A histidine near the C-terminus of N-acetyldiaminobutyrate dehydratase from Hyphomicrobiales offered a binder two things at once: a flat ring to pack against and nitrogens for hydrogen bonding. This enzyme was the target for a helical minibinder of 73 residues. All structures and binding outcomes described here were predicted by computer rather than measured.

Target sequence: MACPPSHNTVRVLNSAADCPDLPIVVGSGRAKVVMWPGNGAIHRTFHVIELEQNDKTIDLAHPSDSAYYVAAGSGVIADLVSGERMPLIEGAMVHIDKGDRYRFEATATAGLKLIGGPCPADPQLYAHLAKAGETV

Starting binder: SEEEEEKARQLNFAEWITRQYVNTLKEPGMSEAEIEARIEYITDFLSAFFRRQGFPPEVIQQVEPRARAFFAQ

Computed backbone of the complex, before any changes:
Amino acid sequence: MACPPSHNTVRVLNSAADCPDLPIVVGSGRAKVVMWPGNGAIHRTFHVIELEQNDKTIDLAHPSDSAYYVAAGSGVIADLVSGERMPLIEGAMVHIDKGDRYRFEATATAGLKLIGGPCPADPQLYAHLAKAGETV
Amino acid sequence: SEEEEEKARQLNFAEWITRQYVNTLKEPGMSEAEIEARIEYITDFLSAFFRRQGFPPEVIQQVEPRARAFFAQ
């Protein structure tokens, strides 16, 4: 009999080791997928987005709400429907409703680091992570 | 087949992500030279990413013409 999924146990996911890339940065920064359904996180997703100065994400929208925490640096979030640009500083929290169109932009020389993601997962973001053929 | 289904998913993702990059980088009034530079950037970036993910060459080769088509819209 196959073992049940491991969602019934505490796990530590080391973002510095083998986290997959998420190709949503324009510039030299990067984004990583840390928690997502493929590793047992059935509701919440967490990306770590690290933007260097003048980097931005691509334009994004999801079928679910998102939240982000600004872990370091500063920049803006652009609401692509209203045209508003709201400043982000370390410690800020961002709520994004489903269907909102948005973009993060780093403005400081120290860049902008964001941790968060949609809940539940947006499967479009993870389509490149299907289990077939990735490494072997 | 599973192989055909996986390629279809890869093509759908490649089209979606290429469109997102174009939508992000397209600006009113771009010159032809600026558009070509953006197409080259998107093509180089996404092709390299897709090779690392193990996407087949026939999926990867669609990035450039899709980026070009999306800039023309």

That histidine, H128, shared the target site with a loop running from D21 to G27 and a segment around I58. Each trial altered the template, meaning the best design up to that point.

## Trial 1: Q20E and F49V

With Q20E and F49V, predicted affinity was far lower, and no reliable complex emerged. In the template, Q20 of helix 1 lay against target I58, while F49 of helix 2 covered target D21, P23 and H128. Either a charge beside a hydrophobic residue or the loss of a broad ring could have been responsible.

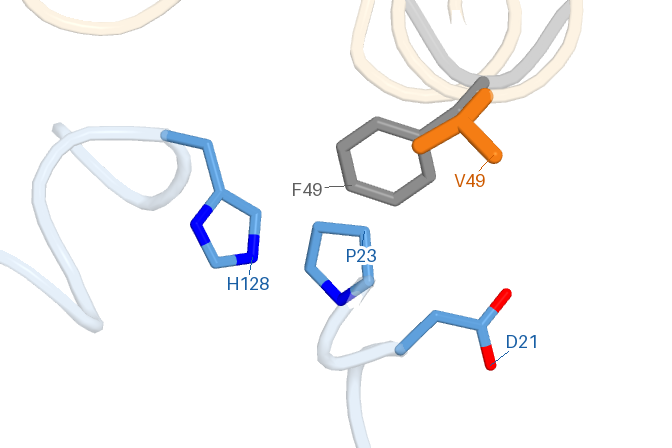
F49V overlaid on the template pose near target D21, P23 and H128, with the old side chain gray, the new one orange and target residues blue. In every panel, a dashed line is a polar contact in that particular model; a bond that most other predictions lack is treated as absent in the text.

## Trial 2: F13L and R52E

F13L with R52E was expected to give a much weaker binder, and its position on the target was uncertain. F13 of helix 1 had contacted target P23, A127 and H128, whereas R52 only grazed target D21. Leucine may have filled the space poorly, or glutamate may have repelled the aspartate.

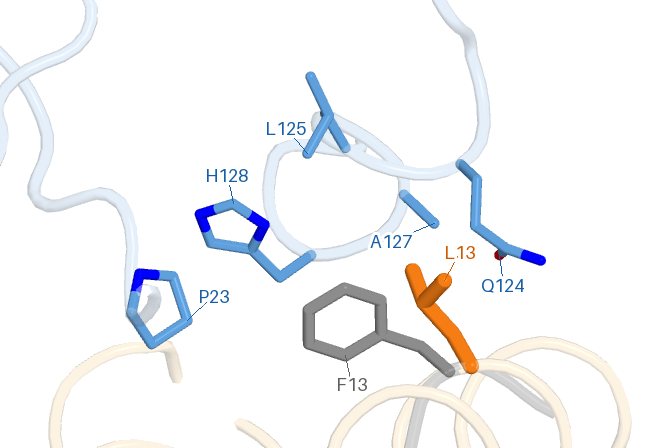
F13L overlaid on the template pose near target P23, A127 and H128.

## Trial 3: A48D and Q53K

The helix 2 substitutions A48D and Q53K were predicted to be neutral and were not kept. Position 48 had no stable partner before or after. Q53 had rested on target H128, while lysine only brushed H128 and L129, suggesting that the glutamine contact was dispensable.

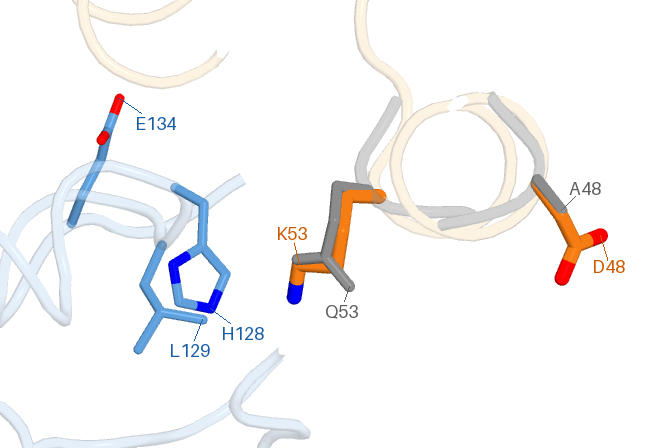
Q53K and A48D with target H128, L129 and E134.

## Trial 4: E6Y and Y41W

The modelled interface deteriorated sharply with E6Y and Y41W, leaving no dependable pose. E6 had made no lasting contact, but Y41 of helix 2 had packed against target V26 and hydrogen bonded to the G27 backbone. Tryptophan is bulkier and lacks the hydroxyl, a plausible cause that this pairing did not isolate.

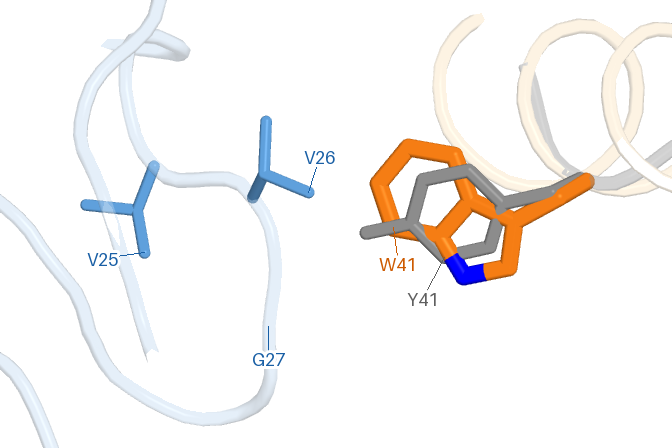
Y41W overlaid on the template pose near target V25, V26 and G27.

## Trial 5: T24N

T24N alone was predicted to be strongly deleterious, and the binder could not be placed with confidence. T24 of helix 1 had packed against target K56 and I58 while hydrogen bonding to the backbone and side chain of D59. Asparagine, though polar, probably could not reproduce threonine's compact arrangement of methyl and hydroxyl groups.

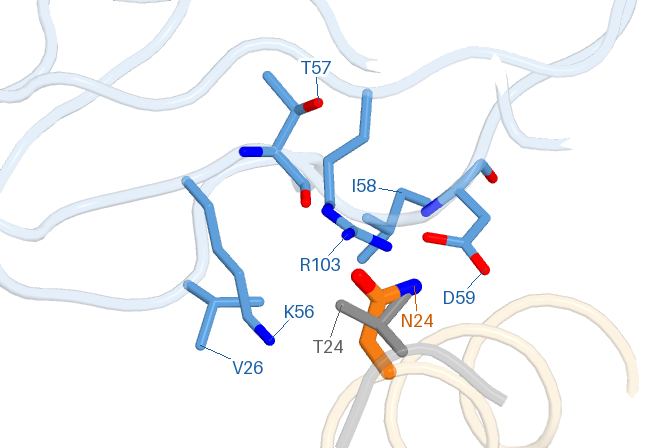
T24N with target K56, I58 and D59.

## Trial 6: F49Y

F49Y raised predicted affinity, and the variant became the template. Tyrosine preserved the packing against target D21, P23 and H128, and added hydrogen bonds to the D21 backbone and to H128. A hydroxyl can both donate and accept, which probably suited these polar neighbours. Elsewhere, binder I17 and F45 gained contact with target P23, while F13 lost target A127.

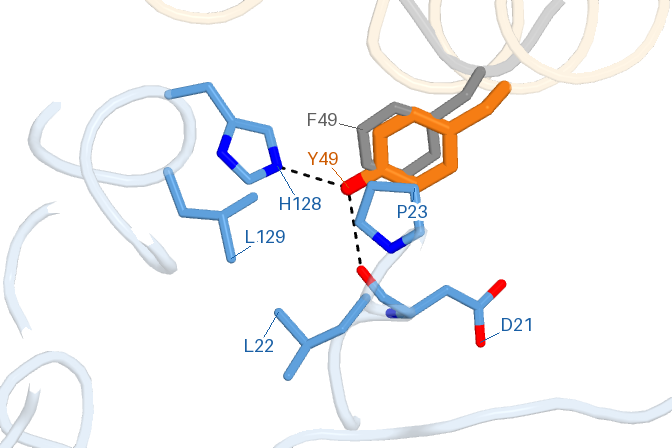
F49Y with target D21, P23 and H128.

## Trial 7: T24R and Y49V

Combining T24R with Y49V made predicted affinity far lower and left the binding geometry unresolved. T24 had engaged target I58 and D59, and Y49 had bridged the target's loop and H128. A long arginine and a short valine probably fitted these sites poorly, although their effects could not be separated.

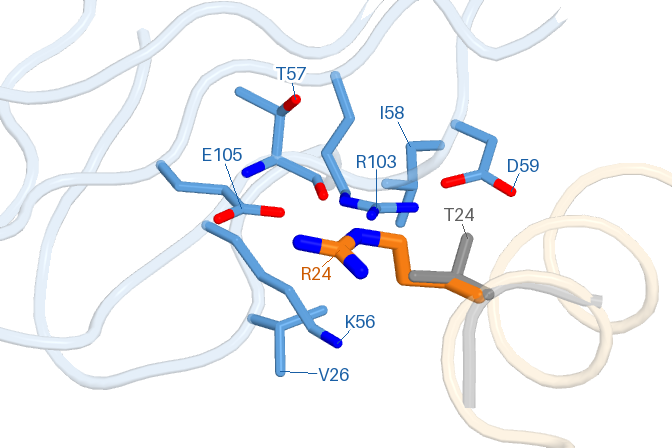
T24R overlaid on the template pose near target K56, I58, D59 and R103.

## Trial 8: W16Y

W16Y left predicted affinity essentially unchanged and was not adopted. Both rings at this helix 1 position lay against target Q124, and binder F13 gained contact with target L125. The smaller aromatic residue apparently sufficed.

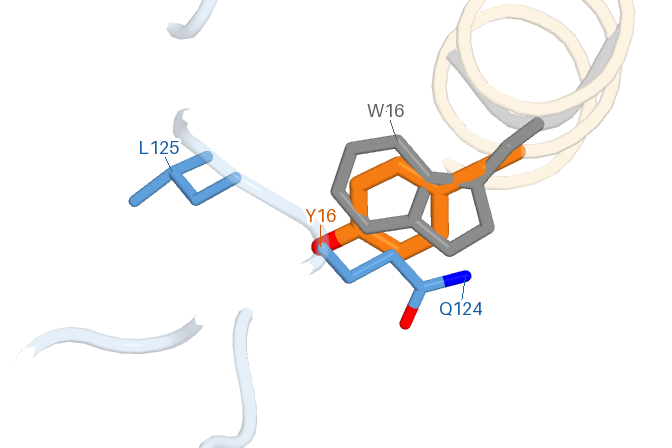
W16Y with target Q124 and L125.

## Trial 9: E2P and W16Y

E2P together with W16Y was predicted to be neutral, so the template stood. Near the binder's N-terminus, position 2 exchanged a glancing contact with target E134 for one with A132, and Y16 again met target Q124. A new hydrogen bond from binder Q20 to the target D59 backbone brought no evident net gain.

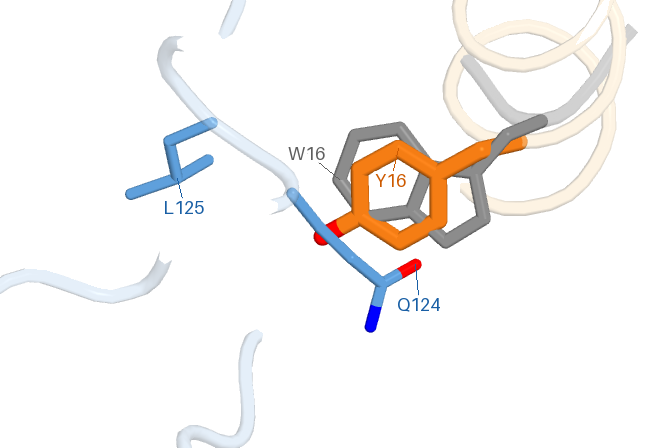
W16Y beside target Q124 and L125.

## Trial 10: E6Q and F45K

With E6Q and F45K the modelled interface improved, and both were carried forward. Position 6 had no steady partner in either form. In helix 2, F45 had packed against target P23, whereas lysine hydrogen bonded to the backbone of target V25 and G27. An ammonium group on a flexible chain suits exposed loop carbonyls, a likely explanation, although F45K was never tested alone. Binder R9 also reached target A127 and Q20 bonded to the target D59 backbone, while Y21 and L25 lost some packing on the target loop.

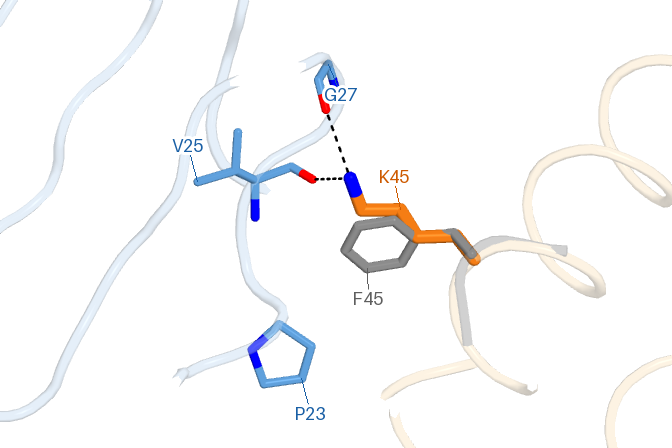
F45K with target P23, V25 and G27.

## Trial 11: E2F and L46T

The variant carrying E2F and L46T was expected to bind about as well as the template and was set aside. F2 added target K131 to the existing A132 contact, and T46 lost a faint contact with target P23. Binder R52 gained a salt bridge to target D21, perhaps offset by Y49 losing its bond to that residue and Y21 its packing on target P23.

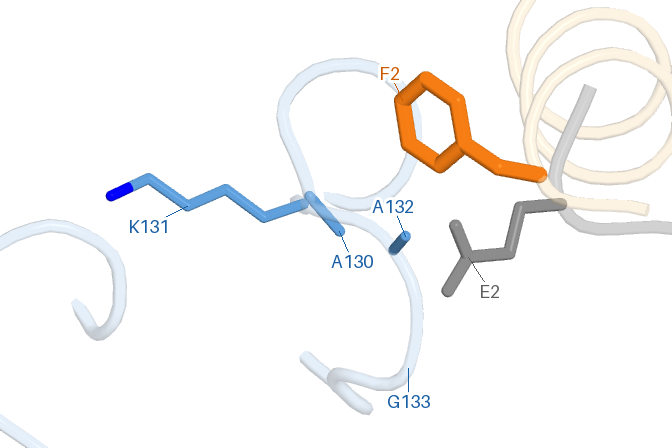
E2F with target K131 and A132.

## Trial 12: R52N

Predicted affinity hardly moved with R52N, which was not retained. This helix 2 arginine had only skimmed target D21, and asparagine found no stable partner, so there was apparently little to lose.

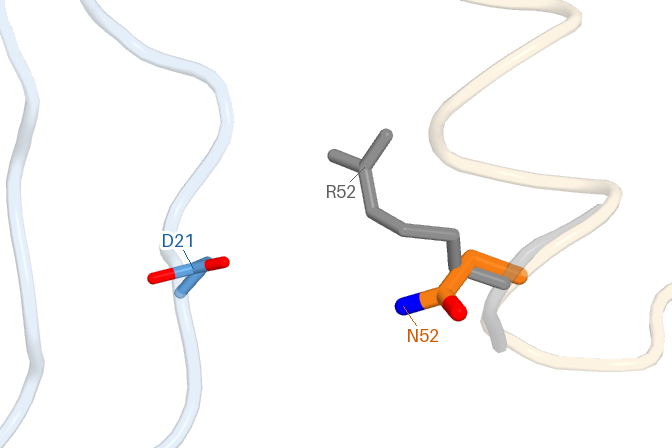
R52N with target D21.

## Trial 13: F13H and L25Y

F13H and L25Y, both in helix 1, were predicted to be severely deleterious together, with no trustworthy pose. F13 had nestled among target P23, L125 and H128, while L25 scarcely reached target V26 and K56. Histidine may have been too polar for the first site, or tyrosine too large for the second.

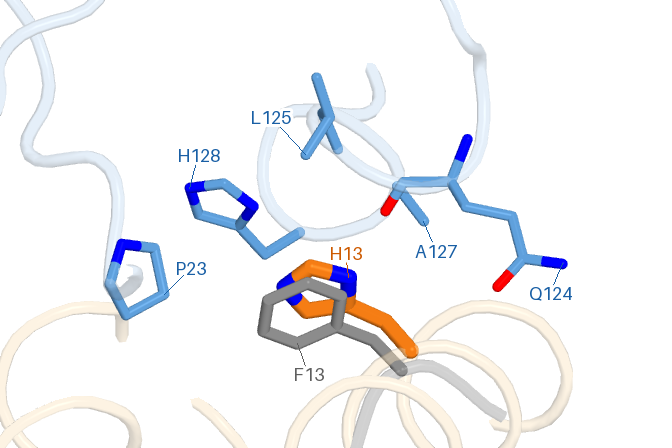
F13H with target P23, L125 and H128.

## Trial 14: E2Q and Q6K

The modelled interface held steady under E2Q and Q6K, and neither was kept. Position 2 lost its packing against target A132, and position 6 still had no partner. The start of helix 1 thus seemed to contribute little.

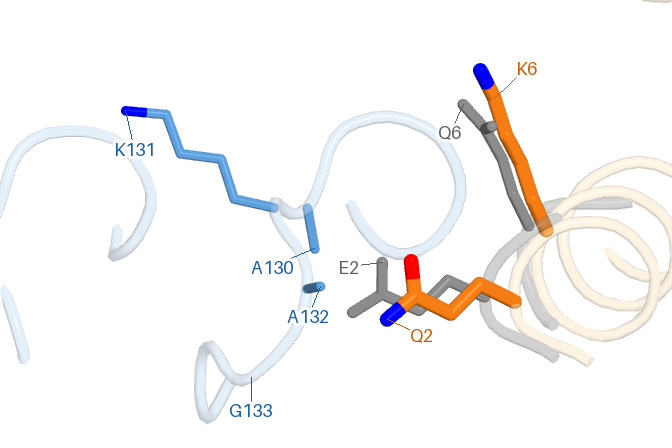
E2Q and Q6K with target A130 through G133.

## Trial 15: Y49I and F55Y

Y49I with F55Y was expected to yield a weaker binder. Isoleucine still packed against target D21 and P23, but lost tyrosine's hydrogen bonds and its contact with target H128. In a binder loop, Y55 rested on that histidine as F55 had. Binder Q20 and T24 also lost hydrogen bonds to target D59, and Y41 its packing on target V26.

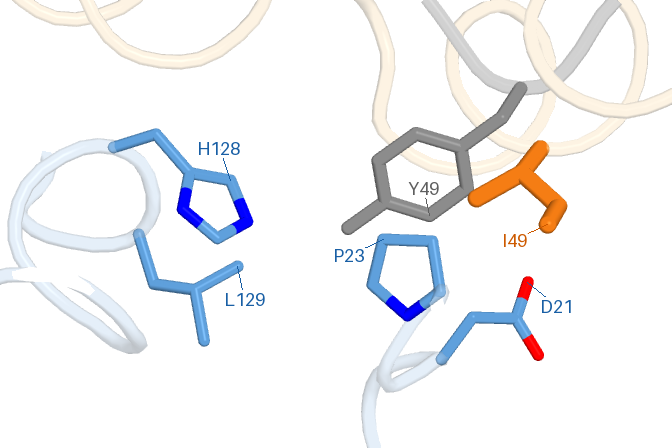
Y49I with target D21, P23 and H128.

## Trial 16: I17F and Y49L

Predicted affinity was lower with I17F and Y49L. In helix 1, F17 kept the contact with target I58 and extended to P23 and L125. L49 retained target D21 and P23, but neither reached H128 nor formed hydrogen bonds. The added packing, and new backbone bonds from binder Q6 and R9 to target H128 and A130, apparently did not compensate.

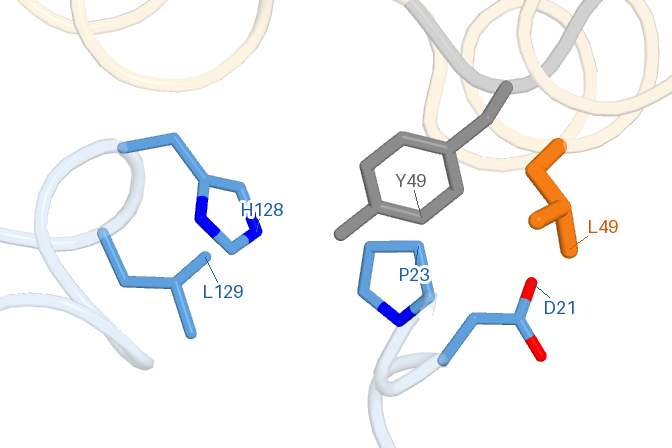
Y49L with target D21, P23 and H128.

## Trial 17: Y49I

On its own, Y49I was predicted to be deleterious. The losses seen in trial 15 recurred, including those at target H128 and D59, so they did not require F55Y. Binder R52 and Q53 gained polar contacts with target D21, but these seemed a poor substitute for a ring spanning the target's loop and helix.

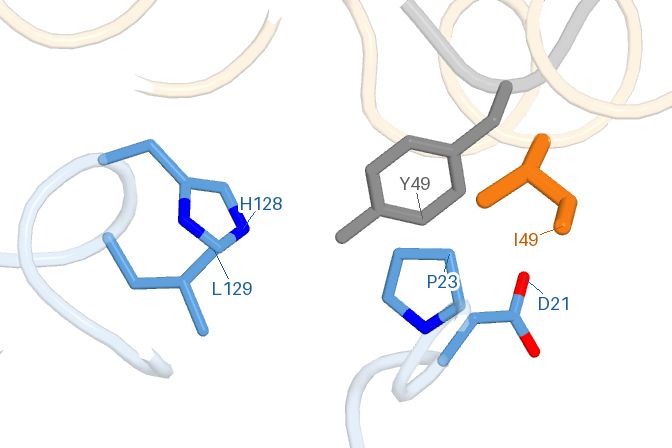
Y49I beside target D21, P23, H128 and L129.

## Trial 18: E2S and Y49R

The modelled interface deteriorated greatly with E2S and Y49R. Serine loosened the contact with target A132, though earlier changes at position 2 had been tolerated. R49 formed a salt bridge with target D21 and kept P23, but lost H128, and binder R9, W16 and Y21 each lost some packing. Charge pairing apparently could not replace the fit of tyrosine.

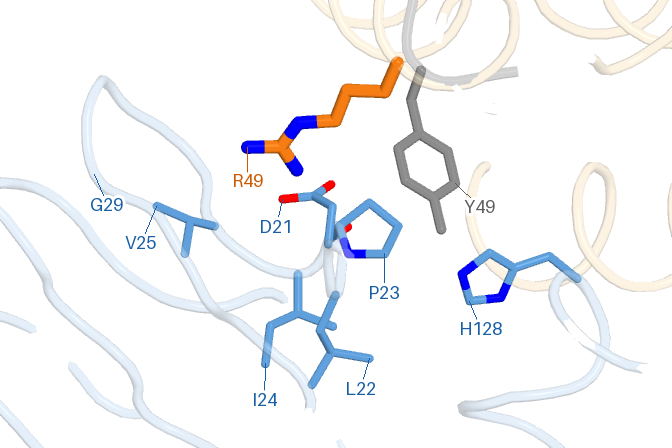
Y49R with target D21, P23 and H128.

## The final design

The best design was that of trial 10, carrying E6Q, F45K and F49Y. It had a confidently modelled interface and was expected to be a much stronger binder than the starting design.

Final sequence: SEEEEQKARQLNFAEWITRQYVNTLKEPGMSEAEIEARIEYITDKLSAYFRRQGFPPEVIQQVEPRARAFFAQ

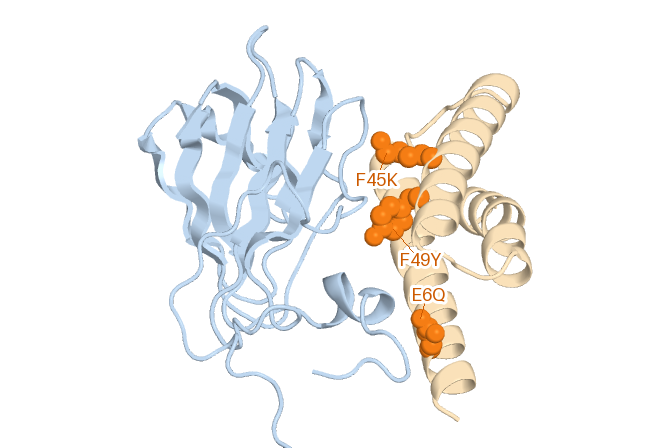
The final complex, with the target pale blue, the binder pale orange and the substituted side chains as orange spheres.

The predictions favored tyrosine at binder position 49, packing across target P23 and H128 while hydrogen bonding to D21 and H128. Along the target loop they favored side chains able to bond to backbone: Y21 (never varied), Y41 and K45. Helix 1 did best with threonine at 24 against target I58 and D59, and phenylalanine at 13 against target P23 and H128. The evidence for positions 13, 41 and 45 came only from paired substitutions.

Binder position 16 accepted tryptophan or tyrosine, and positions 2, 6, 46, 48, 52 and 53 tolerated at least some change. The predictions argued against aliphatic residues or arginine at 49 and against replacing T24. Less directly, they also disfavored a smaller or more polar residue at 13 and a bulkier ring at 41.